# Antibody Fv designs against a DUF2007 domain-containing protein

The target was a DUF2007 domain-containing protein from Bacteroidota.

Target sequence: MKDKLVNLVTYRYNHRAEILKDKLEEESIECFVTNASAFGQVIGFRVMVFEKDLEEAMKVYKHIQSLYEDHSTDVLEGPEEEEE

Starting Fv, numbered sequentially along each chain: VH: QVQLLESGGKLVKPGGSLRLSCAASGFTFSDYIMIWIRQAPGKGLEWISYINPNSDEIIYADSLMGRFTISRDNAKNSLYLQMNSLRTEDTAVYYCARRKDDSIISSYYFEQDVHWGQGTLVTVSS VL: DIVMTQSPLSLPVTPGEPASISCRSSQSLQGGNGSPELEWYLQKPGQSPQLLIYLVKVLYSGVPDRFSGSGSGTDFTLKISRVEAEDAGVYYCMQALQFPWTFGGGTKVEIK

Folding the sequences together gives this model.
């Protein structure tokens, strides 16, 4: 059974999504990146993983964010917890 | 339940005009991208037009040569296709379909959501 | 325009056996950093098409896990691990990377 896809983070800048994607792939975590668009314009870059990988993906994300603490505005939308 | 119901397909002569409608129910219509796809009898699928939720991004297949106009009325949960200067090669079943708008950035799950209507037959013949 | 080419055109399959359908794009769907916008649809006899797979390999809600997608660049594959009678119909790939969105020519899966 395939897991559902979850939003890990939406970045303002493509290069931040690229950095996270590269690190997730180094850890053998499958990930997906799509544009978020409004009014015909790209407004952000979604990084998504399968839910089964979220725990490990969060570790990678938190590590990356610790290296970029002064760049908190690069995140349009951070990780959300599943509502039960 | 999600429903998309196309209507207005009929026999028309070449050079004529026809307006198709697609009535939506069971979902928040204004959250969705809407598209028209057609399928000539016994043939494959052809995307023909796209309109975003606010009607500020509208795209047509070049094959239409400017003859069709897509529009929507979010207050009436309705999508439209105005077809002018019809040709025999426009003979097809016309489907409307919804597609999730990609501007939503704050949800736990990501899921594409596509649903097609039943189709309405347009026949262009002398 | 991106031309999507499917093979085979027709695929007779014995129930319980695997099936594999190929889709090739005329140019890479790996636009920049983004994942390929490659989707698979099934049109059962007398019905409108239904989404099976998006983003190459993500199953749409309610689609059985005997369906799987794979591929990158220009080469994509839909596999059915054990074909069932209800899987009969015409399968289409579609790219939504750039306008115009384009479909493959279709692969007719017939149950023998």
């Amino acid at each position: 059974m395939k897991d559902k896809l979850v939003n890990l983070v939406t970045y303002r800048y493509n290069h931040r999504a690229e950095i996270l994607k590269d690190k997730l792939e180094e850890e053998s975590i499958e990930c997906f990146v799509t544009n978020a668009s409004a009014f015909g314009q790209v407004i952000g870059f979604r990084v998504m993983v399968f839910e089964k990988d979220l725990e490990e993906a969060m570790k990678v994300y938190k590590h990356i964010q610790s290296l970029y603490e002064d760049h908190s505005t690069d995140v349009l939308e951070g990780p959300e917890e599943e509502e039960e | 339940q999600v429903q998309l119901l196309e209507s207005g397909g009929k026999l028309v002569k070449p050079g004529g005009s026809l307006r198709l409608s697609c009535a939506a129910s069971g979902f928040t219509f204004s959250d969705y991208i809407m598209i028209w796809i057609r399928q000539a009898p016994g043939k494959g699928l052809e995307w023909i037009s796209y309109i975003n939720p606010n009607s500020d991004e509208i795209i047509y297949a070049d094959s239409l040569m400017g003859r069709f106009t897509i529009s929507r009325d979010n207050a009436k949960n309705s999508l439209y296709l105005q077809m002018n200067s019809l040709r025999t090669e426009d003979t097809a079943v016309y489907y409307c379909a919804r597609r999730k708008d990609d501007s939503i950035i704050s949800s736990y799950y990501f899921e594409q959501d596509v649903h097609w209507g039943q189709g309405t037959l347009v026949t262009v013949s002398s | 325009d991106i031309v999507m080419t499917q093979s085979p055109l027709s695929l007779p399959v014995t129930p319980g056996e695997p099936a594999s359908i190929s889709c090739r794009s005329s140019q890479s769907l790996q636009g920049g950093n983004g994942s390929p916008e490659l989707e698979w649809y099934l049109q059962k006899p007398g019905q409108s098409p239904q989404l099976l797979i998006y983003l190459v390999k993500v199953l749409y809600s309610g689609v059985p896990d005997r369906f799987s997608g794979s591929g990158s660049g220009t080469d994509f594959t839909l596999k059915i691990s054990r074909v069932e009678a209800e899987d009969a119909g015409v399968y289409y790939c579609m790219q939504a990377l750039q306008f115009p969105w384009t479909f493959g020519g279709g692969t007719k899966v017939e149950i023998k």

All structures and effects on binding described here were computed, and none was measured.

## Design 1: heavy Ser106Leu/Phe110Arg

In CDR-H3, heavy Ser106 lay against target Glu77. Heavy Phe110 made a backbone hydrogen bond with target Leu5 and contacted Leu5, Arg46 and Met48. The design was predicted to bind far more weakly than the starting Fv, which remained the running best. No reliable pose emerged, but an arginine may be poorly suited to a largely nonpolar patch beside target Arg46.

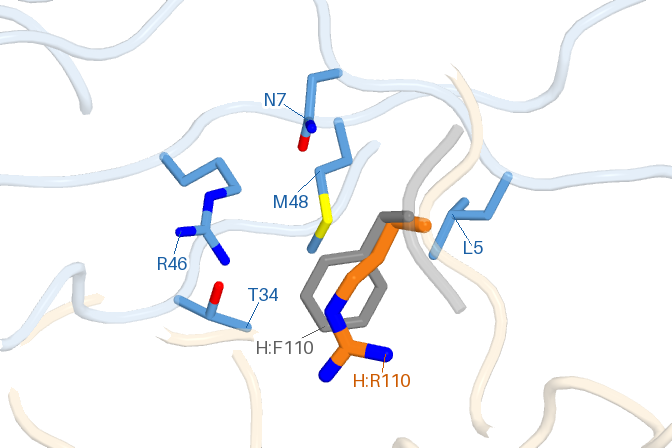
Heavy Phe110Arg near target Leu5, Arg46 and Met48, with the old side chain gray, the new one orange and target residues blue. Dashes in these pictures mark polar contacts in a single prediction; the description keeps to bonds found in a majority of the models.

## Design 2: heavy Tyr109Arg, light Asn33Asp

Heavy Tyr109 rested on target Lys4 and Val6 and hydrogen-bonded to Glu51 and Glu82. Light Asn33, in CDR-L1, met the target helix at Asn14, Glu18 and Lys21. Predicted affinity decreased sharply, and the pair was discarded. The complex could not be modelled with confidence; loss of the tyrosine ring or an acid placed beside target Glu18 could have contributed.

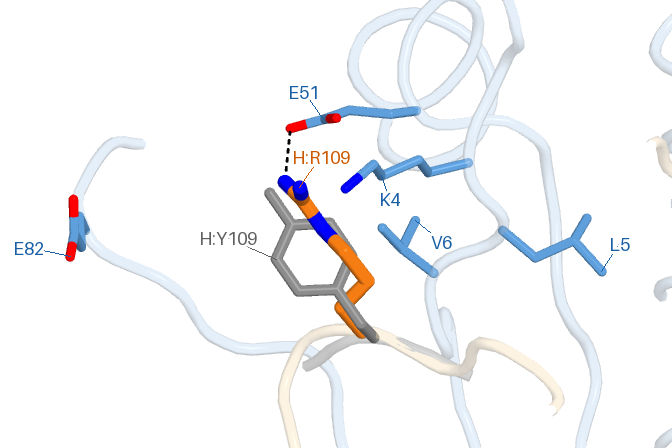
Heavy Tyr109Arg with target Lys4, Val6, Glu51 and Glu82.

## Design 3: heavy Phe110Leu, light Ser35Met/Leu55Ile

Heavy Phe110 covered target Leu5, Arg46 and Met48. Light Ser35 hydrogen-bonded to the backbone of target Val33, and light Leu55 lay on target Phe32 and Thr34. This combination underperformed badly in silico and was dropped. Heavy Leu110 kept its backbone bond but packed only against Met48, and light Ile55 shifted to Leu5. Light Met35 exchanged its hydrogen bonds for packing on Phe32, Thr34 and Met48, which apparently did not compensate.

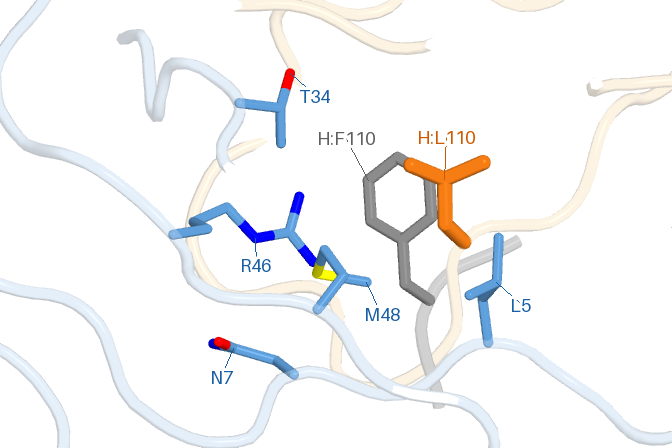
Heavy Phe110Leu with target Leu5, Arg46 and Met48.

## Design 4: heavy Glu57His, light Lys57Phe

Heavy Glu57, in CDR-H2, only grazed target Gly40. Light Lys57, in CDR-L2, formed a salt bridge with target Glu30 and leaned on Phe32. The mutations were expected to reduce affinity greatly and were not kept. The pose was uncertain, although phenylalanine's inability to form the salt bridge is a plausible factor.

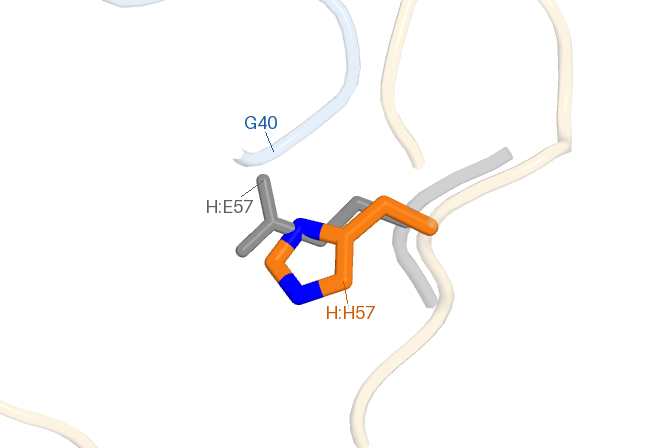
Heavy Glu57His near target Gly40, with the variant superimposed on the earlier pose.

## Design 5: heavy Ser103Asp, light Lys57Ser

Heavy Ser103 brushed target Ser37, Ala38, Ile43 and Arg46, while light Lys57 paired with target Glu30. The design was predicted to bind more weakly, so the running best was unchanged. Heavy Asp103 gained a backbone hydrogen bond to Arg46 as heavy Asp102 lost one. Light Ser57 hydrogen-bonded to Glu30, probably a poor substitute for lysine's charge and its packing on Phe32.

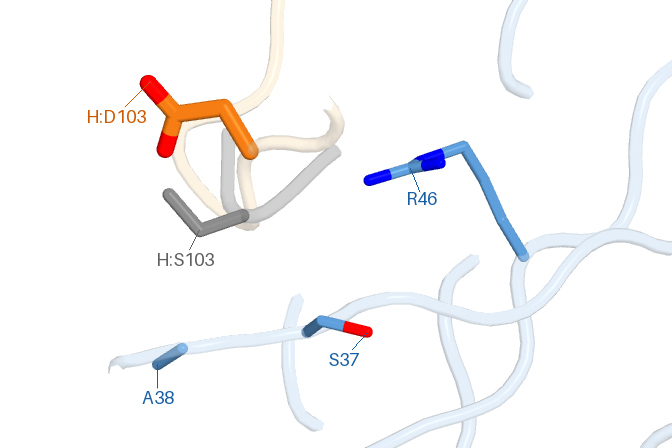
Heavy Ser103Asp with target Ser37, Ala38 and Arg46.

## Design 6: heavy Asp56Tyr, light Val58Leu

Heavy Asp56 touched target Phe39, and light Val58 sat against target Leu5 and Phe32. The pair was predicted to be harmful and was set aside. Heavy Tyr56 found no stable partner, while light Leu58 traded Phe32 for Phe50. The larger side chains may have fitted less well, but their effects could not be separated.

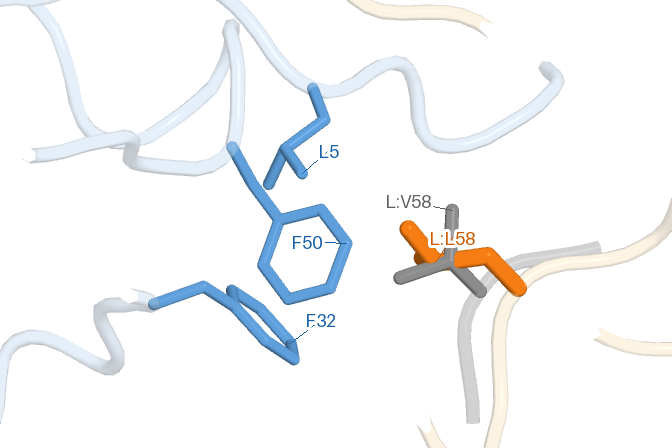
Light Val58Leu with target Leu5, Phe32 and Phe50.

## Design 7: heavy Ser107Arg/Phe110Trp

Heavy Ser107 hydrogen-bonded to target Asn7, and heavy Phe110 occupied the patch formed by target Leu5, Arg46 and Met48. Predicted affinity was essentially unchanged, and the starting Fv remained the running best. Heavy Arg107 lost the Asn7 bonds and scarcely reached Glu80. Heavy Trp110 preserved the backbone bond to Leu5 and contact with Arg46 and Met48, suggesting that another large aromatic residue can serve here.

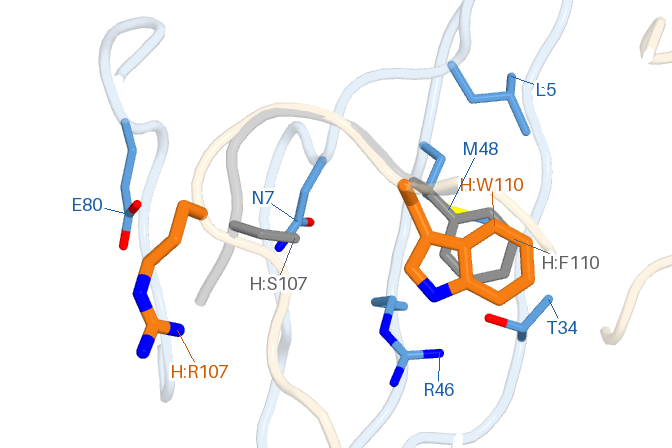
Heavy Ser107Arg/Phe110Trp with target Leu5, Asn7, Arg46, Met48 and Glu80.

## Design 8: heavy Ile104Leu, light Gly34Val/Glu37Leu

The backbone of heavy Ile104 hydrogen-bonded to target Arg46. Light Gly34 and Glu37 made only marginal contact with target Val33 and Thr34, respectively. This design outperformed the starting Fv in silico and became the running best. Heavy Leu104 paired backbones with Ser37 and packed against Ile43, while light Val34 skimmed target residues 33–35 and light Leu37 had no lasting contact. A better seating of CDR-H3 may have helped, though no mutation was tested alone.

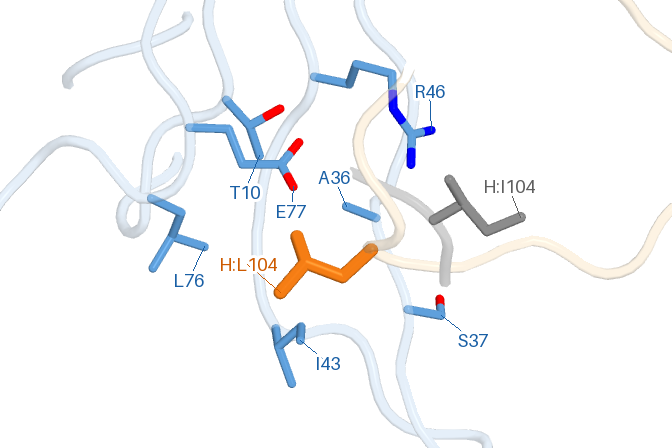
Heavy Ile104Leu with target Ser37, Ile43 and Arg46.

## Design 9: heavy Ser103Lys/Tyr108Ile/Phe110Ser

Heavy Ser103 now made a backbone hydrogen bond to target Arg46. Heavy Tyr108 contacted target Val6, Leu54 and Glu82 and hydrogen-bonded to Asn7 and Glu51; heavy Phe110 engaged target Leu5 and Met48. Predicted affinity decreased, and design 8 was retained. Heavy Lys103 touched Ala38, Ile108 hardly reached Glu80, and Ser110 moved to Asn7. The backbone bonds to Leu5 and Asn7 disappeared, suggesting that the aromatic rings helped hold the loop against this strand.

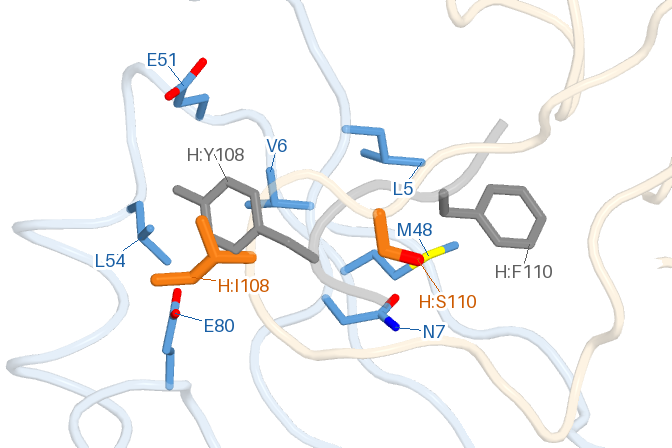
Heavy Tyr108Ile/Phe110Ser with target Leu5, Val6, Asn7, Met48, Glu51 and Glu80.

## Design 10: heavy Lys100Ala, light Asn33Val

Heavy Lys100, in CDR-H3, had no persistent target contact. Light Asn33 hydrogen-bonded to target Asn14 and Lys21 and touched Glu18. The pair was expected to enhance affinity and was carried forward as the running best. Light Val33 nestled against target Asn14, Ala17, Glu18 and Val33, and light Val34 gained contact with Phe45. Compact nonpolar packing probably suited this site, although heavy Ala100, still making no contact, could have acted indirectly.

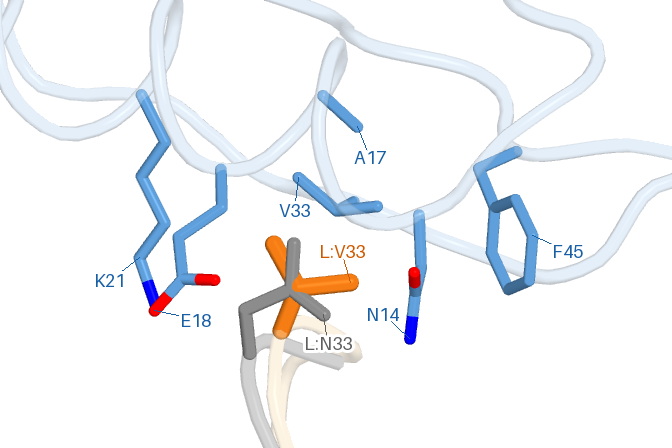
Light Asn33Val with target Asn14, Ala17, Glu18, Lys21, Val33 and Phe45.

## Design 11: heavy Tyr109Trp/Phe110Leu

Heavy Tyr109 lay on target Lys4 and Val6 and hydrogen-bonded to Glu51, next to heavy Phe110 on target Leu5 and Met48. Predicted affinity decreased steeply, leaving design 10 as the running best. Heavy Trp109 made only glancing contacts, and Leu110 slid toward Val6 and Asn7, losing its backbone bond. Bonds from heavy residues 102–104 to Ser37 and Arg46 also vanished, consistent with a wider displacement of CDR-H3.

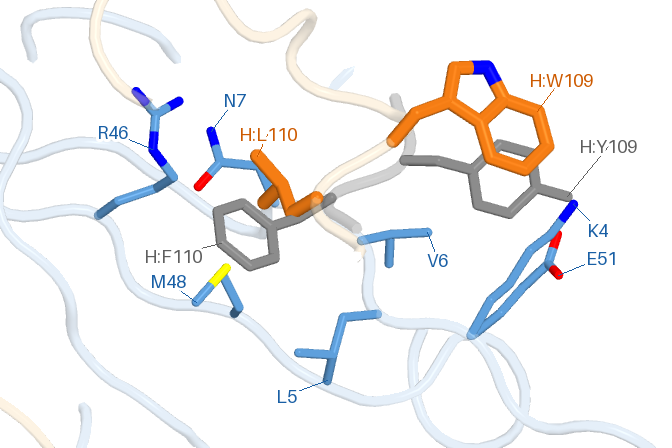
Heavy Tyr109Trp/Phe110Leu with target Lys4, Leu5, Val6, Asn7, Met48 and Glu51.

## Design 12: heavy Tyr108Leu/Phe110Leu

Heavy Tyr108 contacted target Val6, Leu54 and Glu80 and hydrogen-bonded to Asn7 and Glu51, while heavy Phe110 paired with target Leu5. The design was predicted to bind much more weakly and was discarded. Heavy Leu108 kept the Asn7 backbone bond but lost Val6, Glu51 and Leu54. Heavy Leu110 touched Arg46 and Met48 but released Leu5. Hydrophobicity alone seemed insufficient without the rings' shape and the tyrosine hydroxyl.

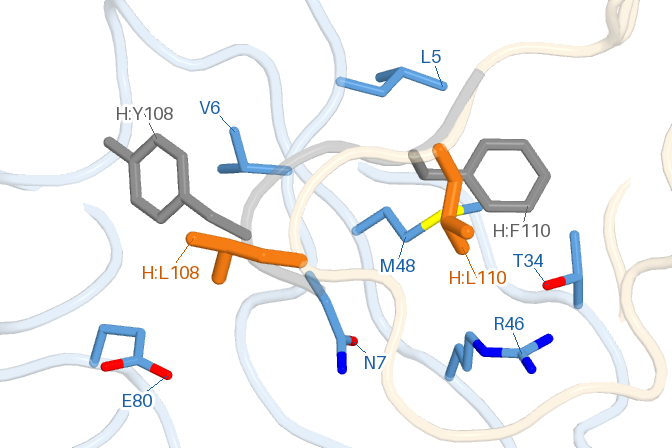
Heavy Tyr108Leu/Phe110Leu with target Leu5, Val6, Asn7, Arg46, Met48 and Glu80.

## Design 13: light Gly31Lys/Ser35Thr

In CDR-L1, light Gly31 had no regular contact with the target, whereas light Ser35 hydrogen-bonded to the backbone of target Val33. Predicted affinity increased, making this design the running best. Light Thr35 retained those bonds, light Lys31 made no stable contact, and heavy Tyr109 gained a hydrogen bond to Glu82. The contacts explained little. Threonine's preference for strand conformations or lysine's attraction to an acidic target might have contributed.

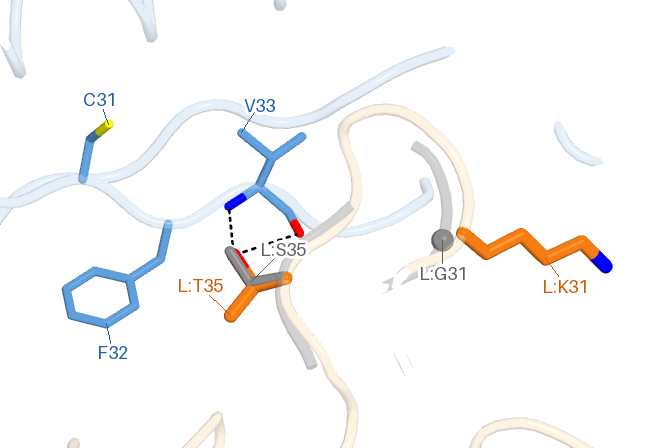
Light Gly31Lys/Ser35Thr with target Cys31, Phe32 and Val33.

## Design 14: heavy Ser55Gly/Asp56Ser/Asp102Tyr

Heavy Ser55 and Asp56, in CDR-H2, had no consistent target contacts at this stage. Heavy Asp102 hydrogen-bonded to target Ser37, including between backbones. The mutations were predicted to be harmless but offered no gain, so design 13 was kept. Heavy Gly55 and Ser56 stayed clear of the target, and Tyr102 made a backbone bond to Arg46. Heavy Ser103 took over the pairing with Ser37, perhaps offsetting the loss.

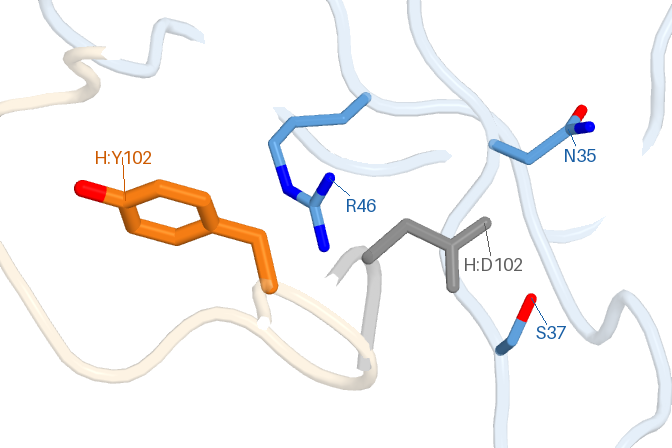
Heavy Asp102Tyr with target Asn35, Ser37 and Arg46.

## Design 15: heavy Asp56Ser/Asp102Tyr

Here heavy Ser55 was left intact while the noncontacting heavy Asp56 and heavy Asp102, bonded to target Ser37, were replaced. The design performed about as well as the running best in silico and was not adopted. Heavy Ser56 made no contact, and Tyr102 only brushed Arg46. The bonds from position 102 to Ser37 thus appeared dispensable, and Ser55Gly had made little difference.

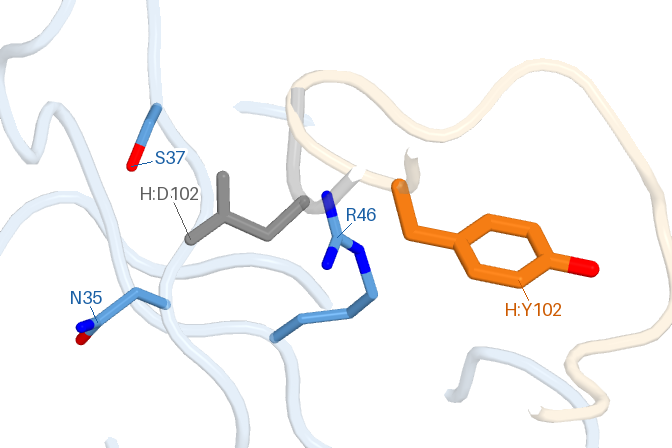
Heavy Asp102Tyr beside target Asn35, Ser37 and Arg46.

## Design 16: heavy Tyr109Glu, light Val33Tyr

Heavy Tyr109 contacted target Lys4 and Val6 and hydrogen-bonded to Glu51 and Glu82. Light Val33 fitted among target Asn14, Ala17, Glu18, Lys21 and Val33. The pair was expected to reduce affinity and was dropped. Heavy Glu109 retained only Lys4, plausibly because the nearby glutamates repelled it. Light Tyr33 hydrogen-bonded to Glu18 and lay on Lys21 and Asp22, but left target Asn14, Ala17 and Val33, perhaps being too bulky for that niche.

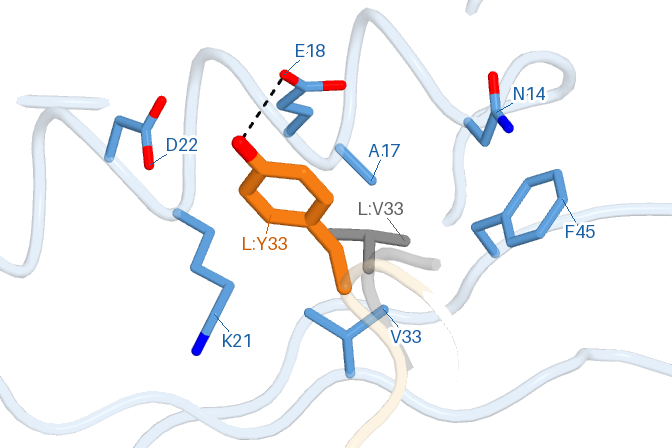
Light Val33Tyr with target Asn14, Ala17, Glu18, Lys21, Asp22 and Val33.

## Design 17: light Lys57Phe/Leu59Tyr

Light Lys57 formed its salt bridge with target Glu30 and touched Phe32, while light Leu59 had no enduring contact. The design underperformed the running best in silico and was not kept. Light Phe57 still met Phe32, and light Tyr59 reached Lys2. The added aromatic contact probably could not replace the charge pair, in keeping with designs 4 and 5.

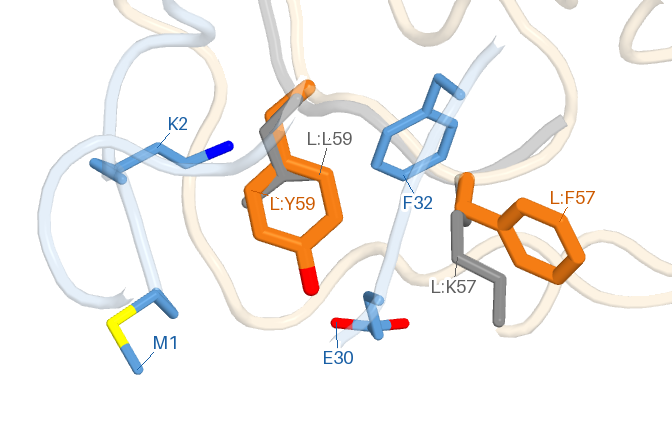
Light Lys57Phe/Leu59Tyr with target Met1, Lys2, Glu30 and Phe32.

## Design 18: heavy Ala100Lys/Glu111Tyr, light Val34Gly

Heavy Ala100 and Glu111 had no stable target contacts, and light Val34 rested on target Phe45. The mutations, which restored the starting residues at heavy 100 and light 34, were predicted to be very harmful and were discarded. Light Gly34 lost Phe45. Heavy Lys100 and Tyr111 remained out of contact, yet heavy Tyr108 lost Val6, Glu51 and Leu54, suggesting an indirect disturbance of CDR-H3.

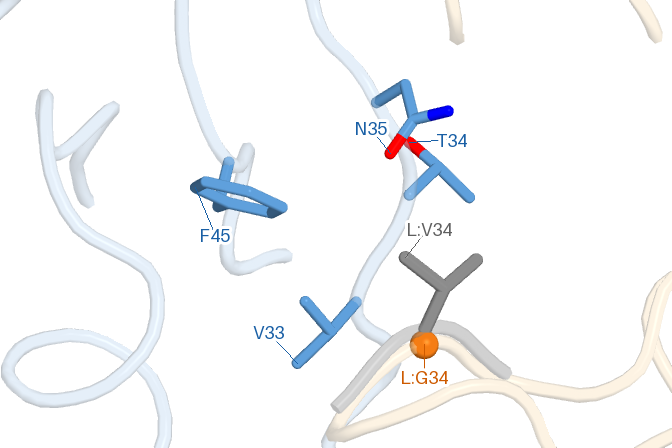
Light Val34Gly with target Val33, Thr34, Asn35 and Phe45.

## Final design and features favored by the predictions

Design 13 was the best overall, carrying heavy Lys100Ala/Ile104Leu and light Gly31Lys/Asn33Val/Gly34Val/Ser35Thr/Glu37Leu. It was predicted to bind far more tightly than the starting Fv, with a confidently modelled interface.

Final Fv: VH: QVQLLESGGKLVKPGGSLRLSCAASGFTFSDYIMIWIRQAPGKGLEWISYINPNSDEIIYADSLMGRFTISRDNAKNSLYLQMNSLRTEDTAVYYCARRADDSLISSYYFEQDVHWGQGTLVTVSS VL: DIVMTQSPLSLPVTPGEPASISCRSSQSLQKGVVTPLLEWYLQKPGQSPQLLIYLVKVLYSGVPDRFSGSGSGTDFTLKISRVEAEDAGVYYCMQALQFPWTFGGGTKVEIK

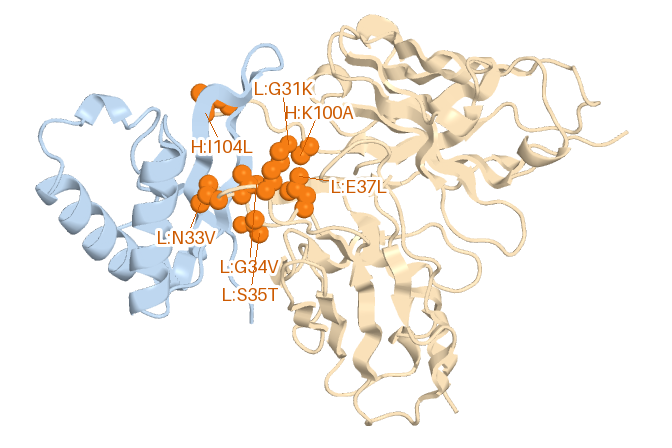
The final complex, with the target pale blue, the binder pale orange and side chains that differ from the start shown as orange spheres.

Because mutations were made in groups, preferences at single positions remain inferences. In the heavy chain, the predictions favored CDR-H3 backbone pairing with target Leu5 and Asn7, supported by aromatic side chains. These were tyrosines at 108 and 109, which covered target Val6 and hydrogen-bonded to Glu51, and phenylalanine or possibly tryptophan at 110, over Met48. Leucine at 104 accompanied further backbone pairing with target Ser37, while heavy 55, 56 and 102 tolerated change.

In the light chain, the predictions favored valines at 33 and 34, against the target helix and Phe45, and a small hydroxyl residue at 35, bonded to the backbone of target Val33. They also favored lysine at 57 opposite target Glu30, flanked by Leu55 and Val58 on the nonpolar surface around target Phe32.

The predictions argued against nonaromatic residues at heavy 108 or 110, charged residues or tryptophan at heavy 109, aspartate or tyrosine at light 33, and removal of the positive charge at light 57.